# Redesigning a minibinder against a single-stranded DNA-binding protein

The target is the single-stranded DNA-binding protein from *Cardiobacterium*.

Target sequence: MMKSLNEVRLIGNVGSEPTIQFTLAGHKVARFSLATGEEWRDTASGELRKKTAWHSVVARKKVADVAEKYCTRGSLLFVGGKLETQEYTDAEGNRRMATQVVADEIIALNATERLTKSDDADDDRLPF

Starting minibinder: SSDAINEAKTRFFDEVERRFGRKALKAAFPFVWDLEFTGGFDVEAALAEIEKKFGPAARDVFRDFAREYRAELQ

Modelled complex:
């Protein structure tokens, strides 16, 4: 029997609220983009450089519920899952390949419940 | 290349939020997703909806990104 490993672990910031869809079987699907970044100093110019990688994340069923609850713009998440590459033919007849992360686990790392309740004049979703 | 695509996405999201606000940014993410993953994605129809909601300047920014994205796939 052939054994393999396909595992991805990311910590990053959510781009925006997830898109929620349901399959024909009625299973919830959440789709969102996760940003991971790095910084370095360019040795040639001395300037600070930044690079952002955007990961397309899909979550299904119970994991989609977690995404829906915790994914707002800027939320810091851990995402564990696997890579999945889709191949399709676009409307112009070109073959396309696109890779996404299928999340098996999502953990909110700085998304805390707002502990102070106040009237509508304050934003009670964030502490600032 | 993947670096070029990520840079284009970053510029696109930053420009959309800066010029047209968070509602337009919220629309930008599914637009990019559909460009990347939806085989029958009707880009012109999506651009028409962007123009209707956010104006012709936003449509132009979304259209220019779609053209850049497809060029990077070559």
């Amino acid at each position: 029997m052939m054994k393999s490993l396909n595992e991805v672990r990311l910590i990053g910031n959510v781009g925006s609220e997830p898109t929620i869809q349901f399959t024909l079987a009625g299973h919830k699907v959440a789709r969102f983009s996760l940003a991971t970044g790095e910084e370095w100093r360019d040795t040639a110019s001395g300037e600070l450089r930044k690079k952002t990688a955007w990961h397309s994340v899909v979550a299904r069923k119970k994991v989609a519920d977690v995404a829906e609850k915790y994914c707002t713009r800027g939320s810091l998440l851990f995402v564990g899952g696997k890579l999945e590459t889709q191949e399709y033919t676009d409307a112009e007849g070109n073959r396309r390949m696109a890779t996404q992360v299928v999340a098996d686990e999502i953990i909110a790392l700085n998304a805390t419940e707002r502990l102070t309740k106040s009237d509508d004049a304050d934003d009670d979703r964030l502490p600032f | 290349s993947s670096d070029a695509i990520n840079e284009a996405k970053t510029r696109f999201f930053d420009e959309v939020e800066r010029r047209f606000g968070r509602k337009a940014l919220k629309a930008a993410f599914p637009f990019v997703w559909d460009l990347e993953f939806t085989g029958g994605f009707d880009v012109e129809a999506a651009l028409a909806e962007i123009e209707k909601k956010f104006g012709p300047a936003a449509r132009d920014v979304f259209r220019d990104f779609a053209r850049e994205y497809r060029a990077e796939l070559q």

All structures and changes in binding described here are computed predictions, with no measurement to confirm them.

## Round 1: F29A, W33F and G39P

Together, these swaps are predicted to weaken binding greatly. In the starting binder, Phe29 and Trp33 on helix 2 rest against the target's strands, near Trp54 and Ser56 respectively, while Gly39 in the following loop makes a backbone hydrogen bond to target Ala91. Smaller side chains and a stiffer loop could each hurt, but the variant cannot be placed reliably, so the cause stays open.

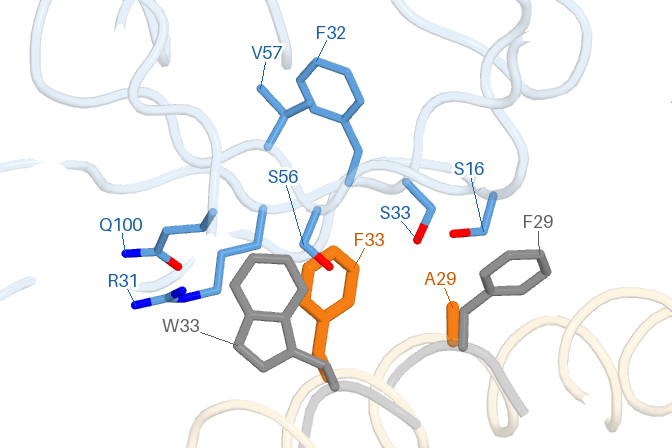
W33F and F29A near target Ser16, Arg31, Ser33 and Ser56, with old side chains gray, new ones orange and target residues blue. Dashes in these pictures mark polar contacts in a single prediction; the text counts only contacts that most of the models share.

## Round 2: W33F, E36D and F37L

This combination is predicted to be very harmful. Binder Trp33 covers target Arg31 and Ser56 through Val58, and Phe37 lies against Ser56 and Ala98 through Gln100. All three swaps shrink side chains on helix 2, possibly leaving gaps, though the resulting arrangement is uncertain.

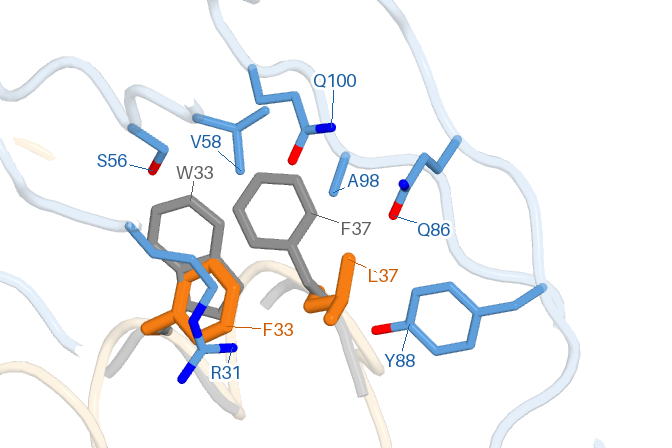
W33F and F37L, overlaid on the earlier design's pose, near target Arg31, Ser56, Ala98 and Gln100.

## Round 3: E36R

Alone, E36R is predicted to weaken binding sharply. Binder Glu36 hydrogen-bonds to target Tyr88 through its backbone, which arginine could also do. Reversed charge or added bulk may matter, but with no dependable model of the complex, the contacts offer no explanation.

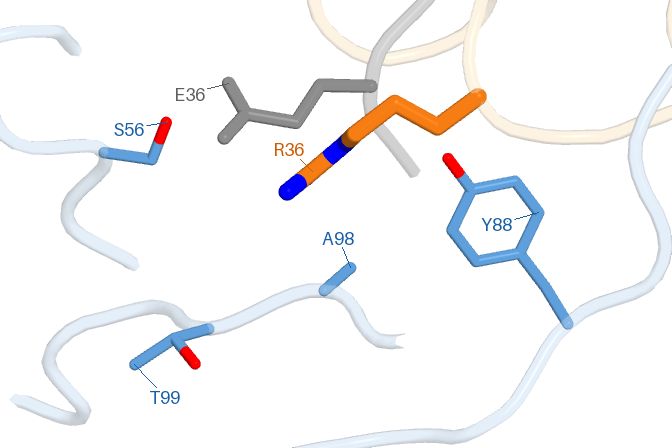
E36R near target Ser56, Tyr88, Ala98 and Thr99.

## Round 4: F37N

A large loss of binding is predicted for F37N, and the binder's position becomes unclear. Asparagine probably cannot fill the space that the ring of Phe37 occupies against target Ser56, Ala98 and Gln100.

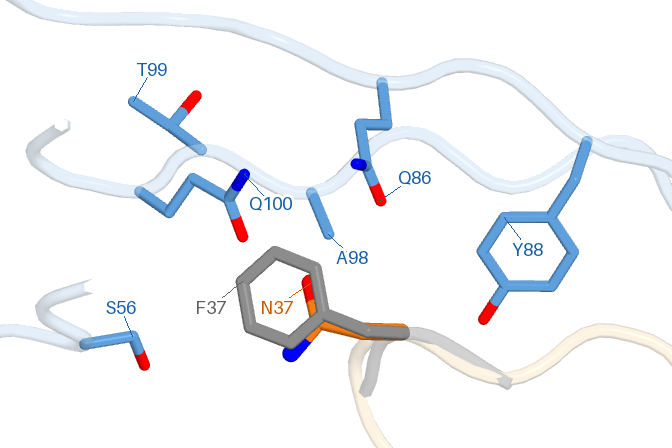
F37N, overlaid on the earlier design's pose, near target Ser56, Ala98 and Gln100.

## Round 5: L25R

This swap is predicted to be very harmful. Binder Leu25, on helix 2, leans against target Arg73. A long, positively charged replacement may crowd or repel that residue, although no trustworthy binding mode emerges to check this.

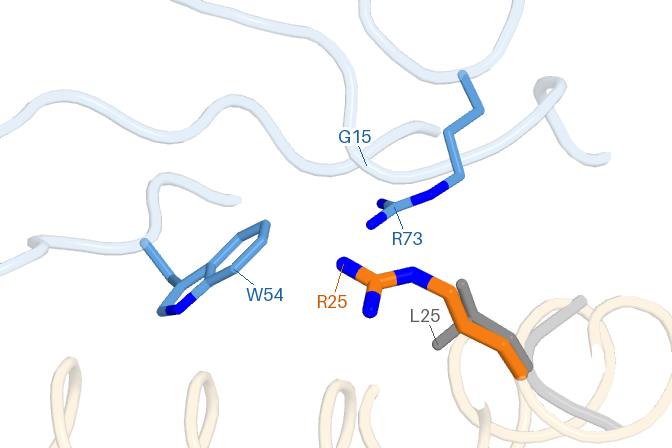
L25R, overlaid on the earlier design's pose, near target Gly15, Trp54 and Arg73.

## Round 6: P30L

Binding is predicted to weaken greatly with P30L. Binder Pro30 only grazes target Thr19, so lost contact explains little, and the variant's placement is uncertain. A bulky, nonpolar group may be a poor neighbor for target Thr19 and Arg31.

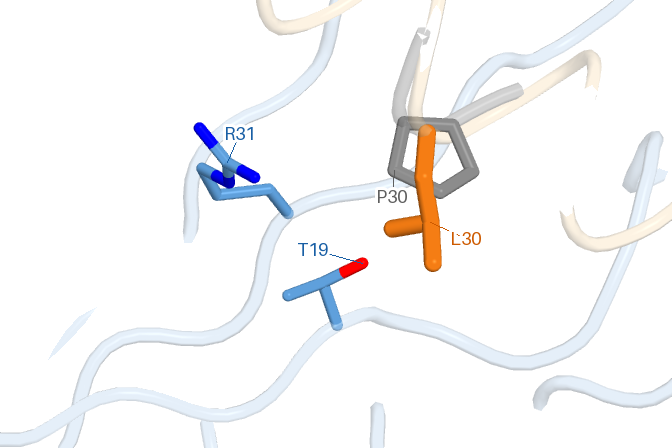
P30L beside target Thr19 and Arg31.

## Round 7: P30Q, V32I and E36Q

These swaps are predicted to weaken binding. Binder Gln30 gains a hydrogen bond to target Thr19, Gln36 keeps the backbone bond to Tyr88, and position 32 still makes no lasting contact. However, binder Asp34 loses its salt bridge to target Arg31. That may contribute, but no single swap can be blamed.

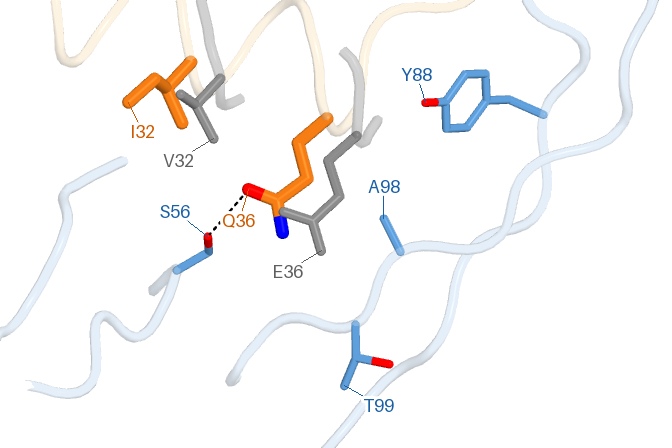
E36Q and V32I with target Ser56, Tyr88, Ala98 and Thr99.

## Round 8: F29L, W33Y and F37I

This set is predicted to be severely harmful. The binder's Phe29, Trp33 and Phe37 form an aromatic stripe along helix 2. The branched or smaller replacements may match the target's sheet less well, though the model leaves their contacts unresolved.

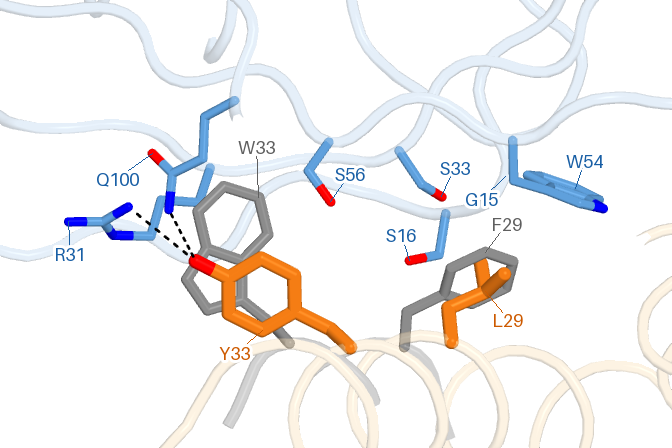
F29L and W33Y near target Gly15, Arg31, Trp54 and Ser56.

## Round 9: F13M, K26Q and F37N

Much weaker binding is predicted, with no reliable placement. The swaps remove binder Phe13's ring from target Trp54 and the charge that pairs Lys26 with target Glu17. Since F37N was very harmful in the prediction for round 4, this says little about its companions. The starting design remains the running best.

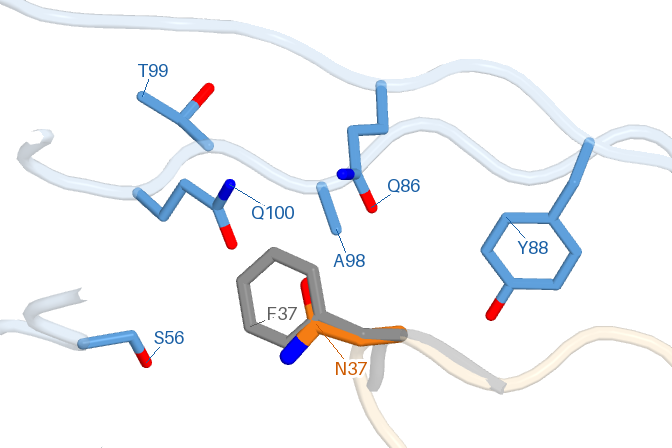
F37N, overlaid on the earlier design's pose, near target Ser56, Tyr88, Ala98 and Gln100.

## Round 10: F29H

F29H is predicted to strengthen binding and becomes the running best. Like phenylalanine, binder His29 sits against target Gly15, Ser16 and Trp54, but it adds hydrogen bonds to Ser33 and the Gly15 backbone. A flat ring with polar nitrogens seems to suit this partly polar patch. Binder Arg22 also gains a salt bridge to target Glu17.

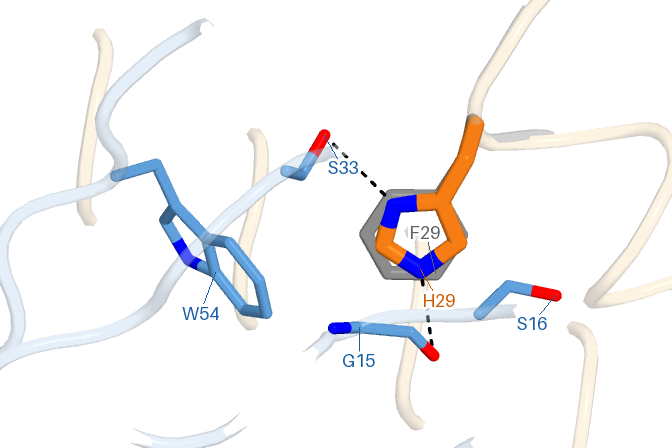
F29H among target Gly15, Ser16, Ser33 and Trp54.

## Round 11: T10S

This swap is predicted to be harmless but brings no gain, so it is not kept. Serine retains the hydroxyl and the hydrogen bond from binder Thr10, on helix 1, to target Trp54. Binder Arg22's new salt bridge disappears at no evident cost.

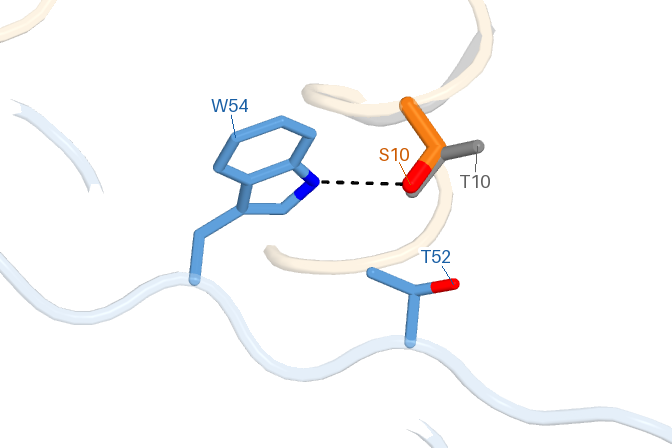
T10S beside target Thr52 and Trp54.

## Round 12: L25H, F37H and D64N

The trio is predicted to be helpful, and all three join F29H in the running best. Binder His37 keeps a ring against target Ala98 while adding hydrogen bonds to Ser56 and Gln100. His25 only brushes target Arg73 and its surroundings, and Asn64, on helix 4, has no persistent contact. Binder Arg22 trades target Glu17 for contact with Asp123, near the like-charged Arg73. His37 is a plausible source of the gain, but it is never tested alone.

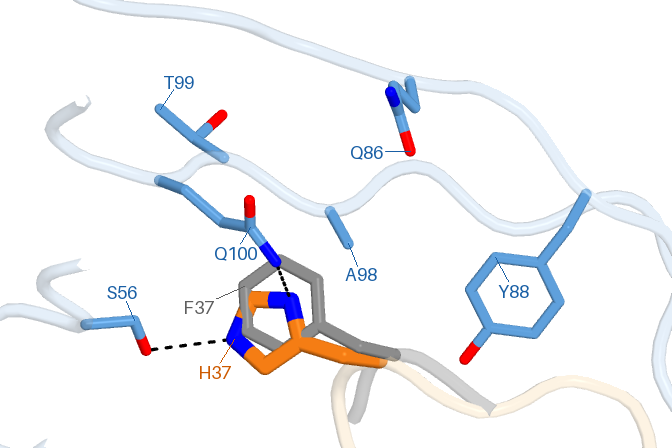
F37H among target Ser56, Tyr88, Ala98 and Gln100.

## Round 13: P30D

Stronger binding is predicted for P30D, which enters the running best. Where proline made only glancing contact, binder Asp30 hydrogen-bonds to target Thr19 and takes over from Asp34 in pairing with Arg31. Neither leucine nor glutamine offers that negative charge, which may be the difference.

Other contacts shift too. Binder Lys26 bonds to target Thr19, Gly40 to the Thr89 backbone, and Arg70 to Glu92, while binder His29 loses its bond to Gly15 and Arg22 leaves Asp123.

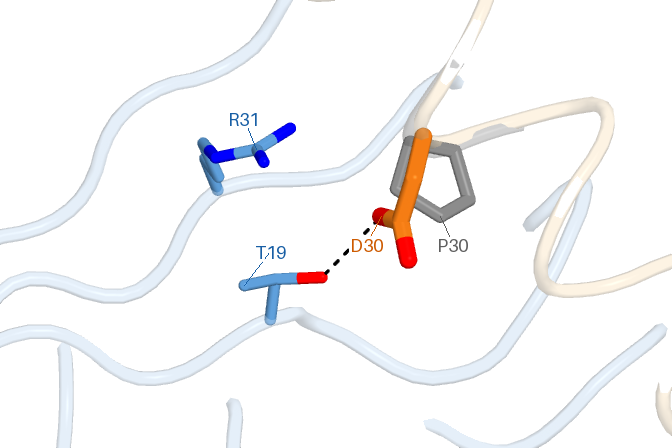
P30D beside target Thr19 and Arg31.

## Round 14: T10L

T10L is predicted to weaken binding and is dropped. Binder Leu10 cannot make threonine's hydrogen bond to target Trp54 and only skims that residue and Thr52. Together with the serine result, this suggests that the hydroxyl is what matters.

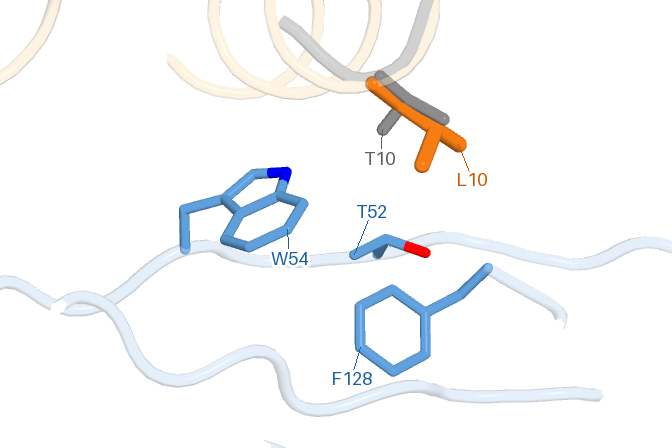
T10L near target Thr52, Trp54 and Phe128.

## Round 15: E17R

Binding is predicted to stay about the same, so E17R is not adopted. On the binder's helix 1, a salt bridge to target Arg73 gives way to like charges in close proximity. Perhaps in compensation, Arg17 touches target Phe128 and bonds to its backbone, binder Phe13 also meets Phe128, and His29 regains its bond to Gly15.

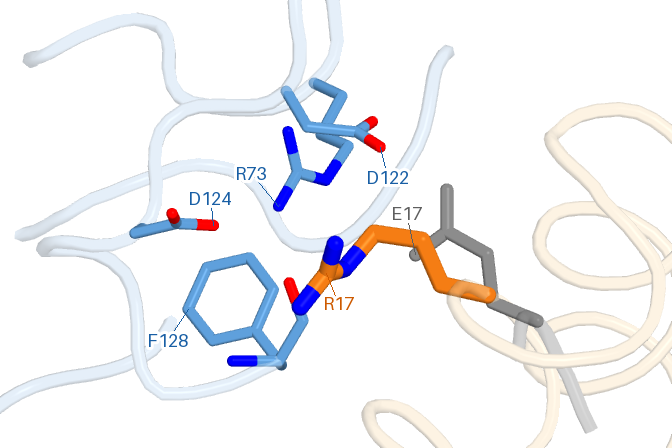
E17R near target Arg73, Asp122, Asp124 and Phe128.

## Round 16: R22A

This swap is predicted to be neutral, leaving the running best unchanged. Alanine removes both binder Arg22's contact with target Arg73 and their likely repulsion, and these effects may cancel. Like round 15, this suggests that positive charge near Arg73 does not by itself explain the L25R result.

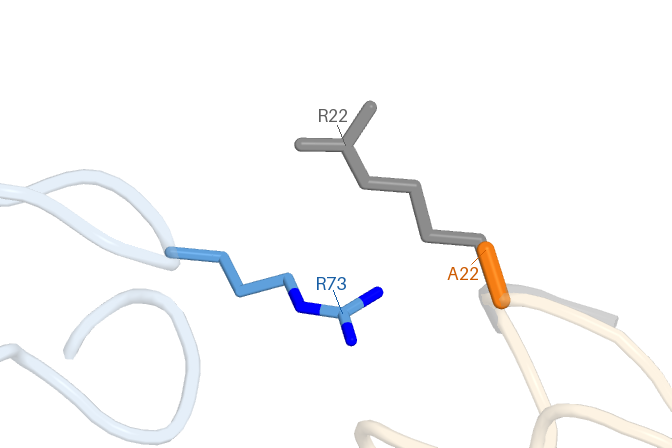
R22A near target Arg73.

## The resulting design

The overall best comes from round 13 and carries L25H, F29H, P30D, F37H and D64N. It is predicted to bind much more strongly than the start, with a confidently modelled interface.

Final sequence: SSDAINEAKTRFFDEVERRFGRKAHKAAHDFVWDLEHTGGFDVEAALAEIEKKFGPAARDVFRNFAREYRAELQ

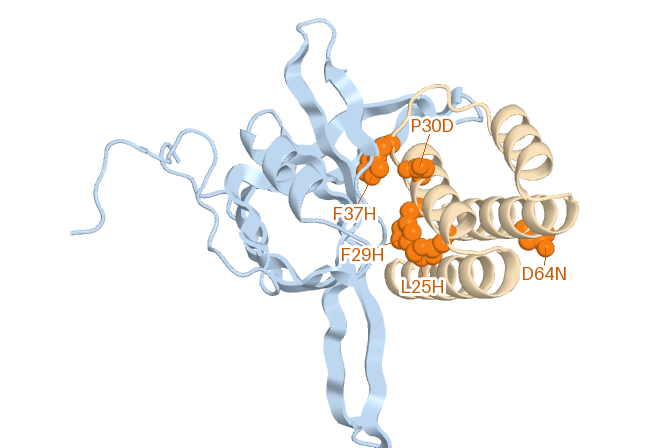
The whole final complex, with the target pale blue, the binder pale orange and side chains that differ from the start as orange spheres.

## What this target wants from a binder

The predictions favor a helix that lays rings along the target's sheet and satisfies the polar groups there. Binder position 29 suits histidine, which touches target Trp54 and bonds to Ser33. Position 37 appears to need a ring, with histidine able to bond to target Ser56 and Gln100. Trp33 between them is worth keeping, although it was only replaced in combinations.

Around this stripe, the models favor aspartate at binder position 30, facing target Thr19 and Arg31, and a small hydroxyl side chain at position 10, facing target Trp54. Binder Asn6, Lys9 and Phe13 also surround that tryptophan, while the backbone at positions 35, 36 and 40 holds target Tyr88 and Thr89. Binder positions 17 and 22 look more forgiving.

The predictions argue against leucine at binder positions 10 and 30, arginine at 25 and 36, asparagine at 37, and shrinking several of helix 2's rings at once.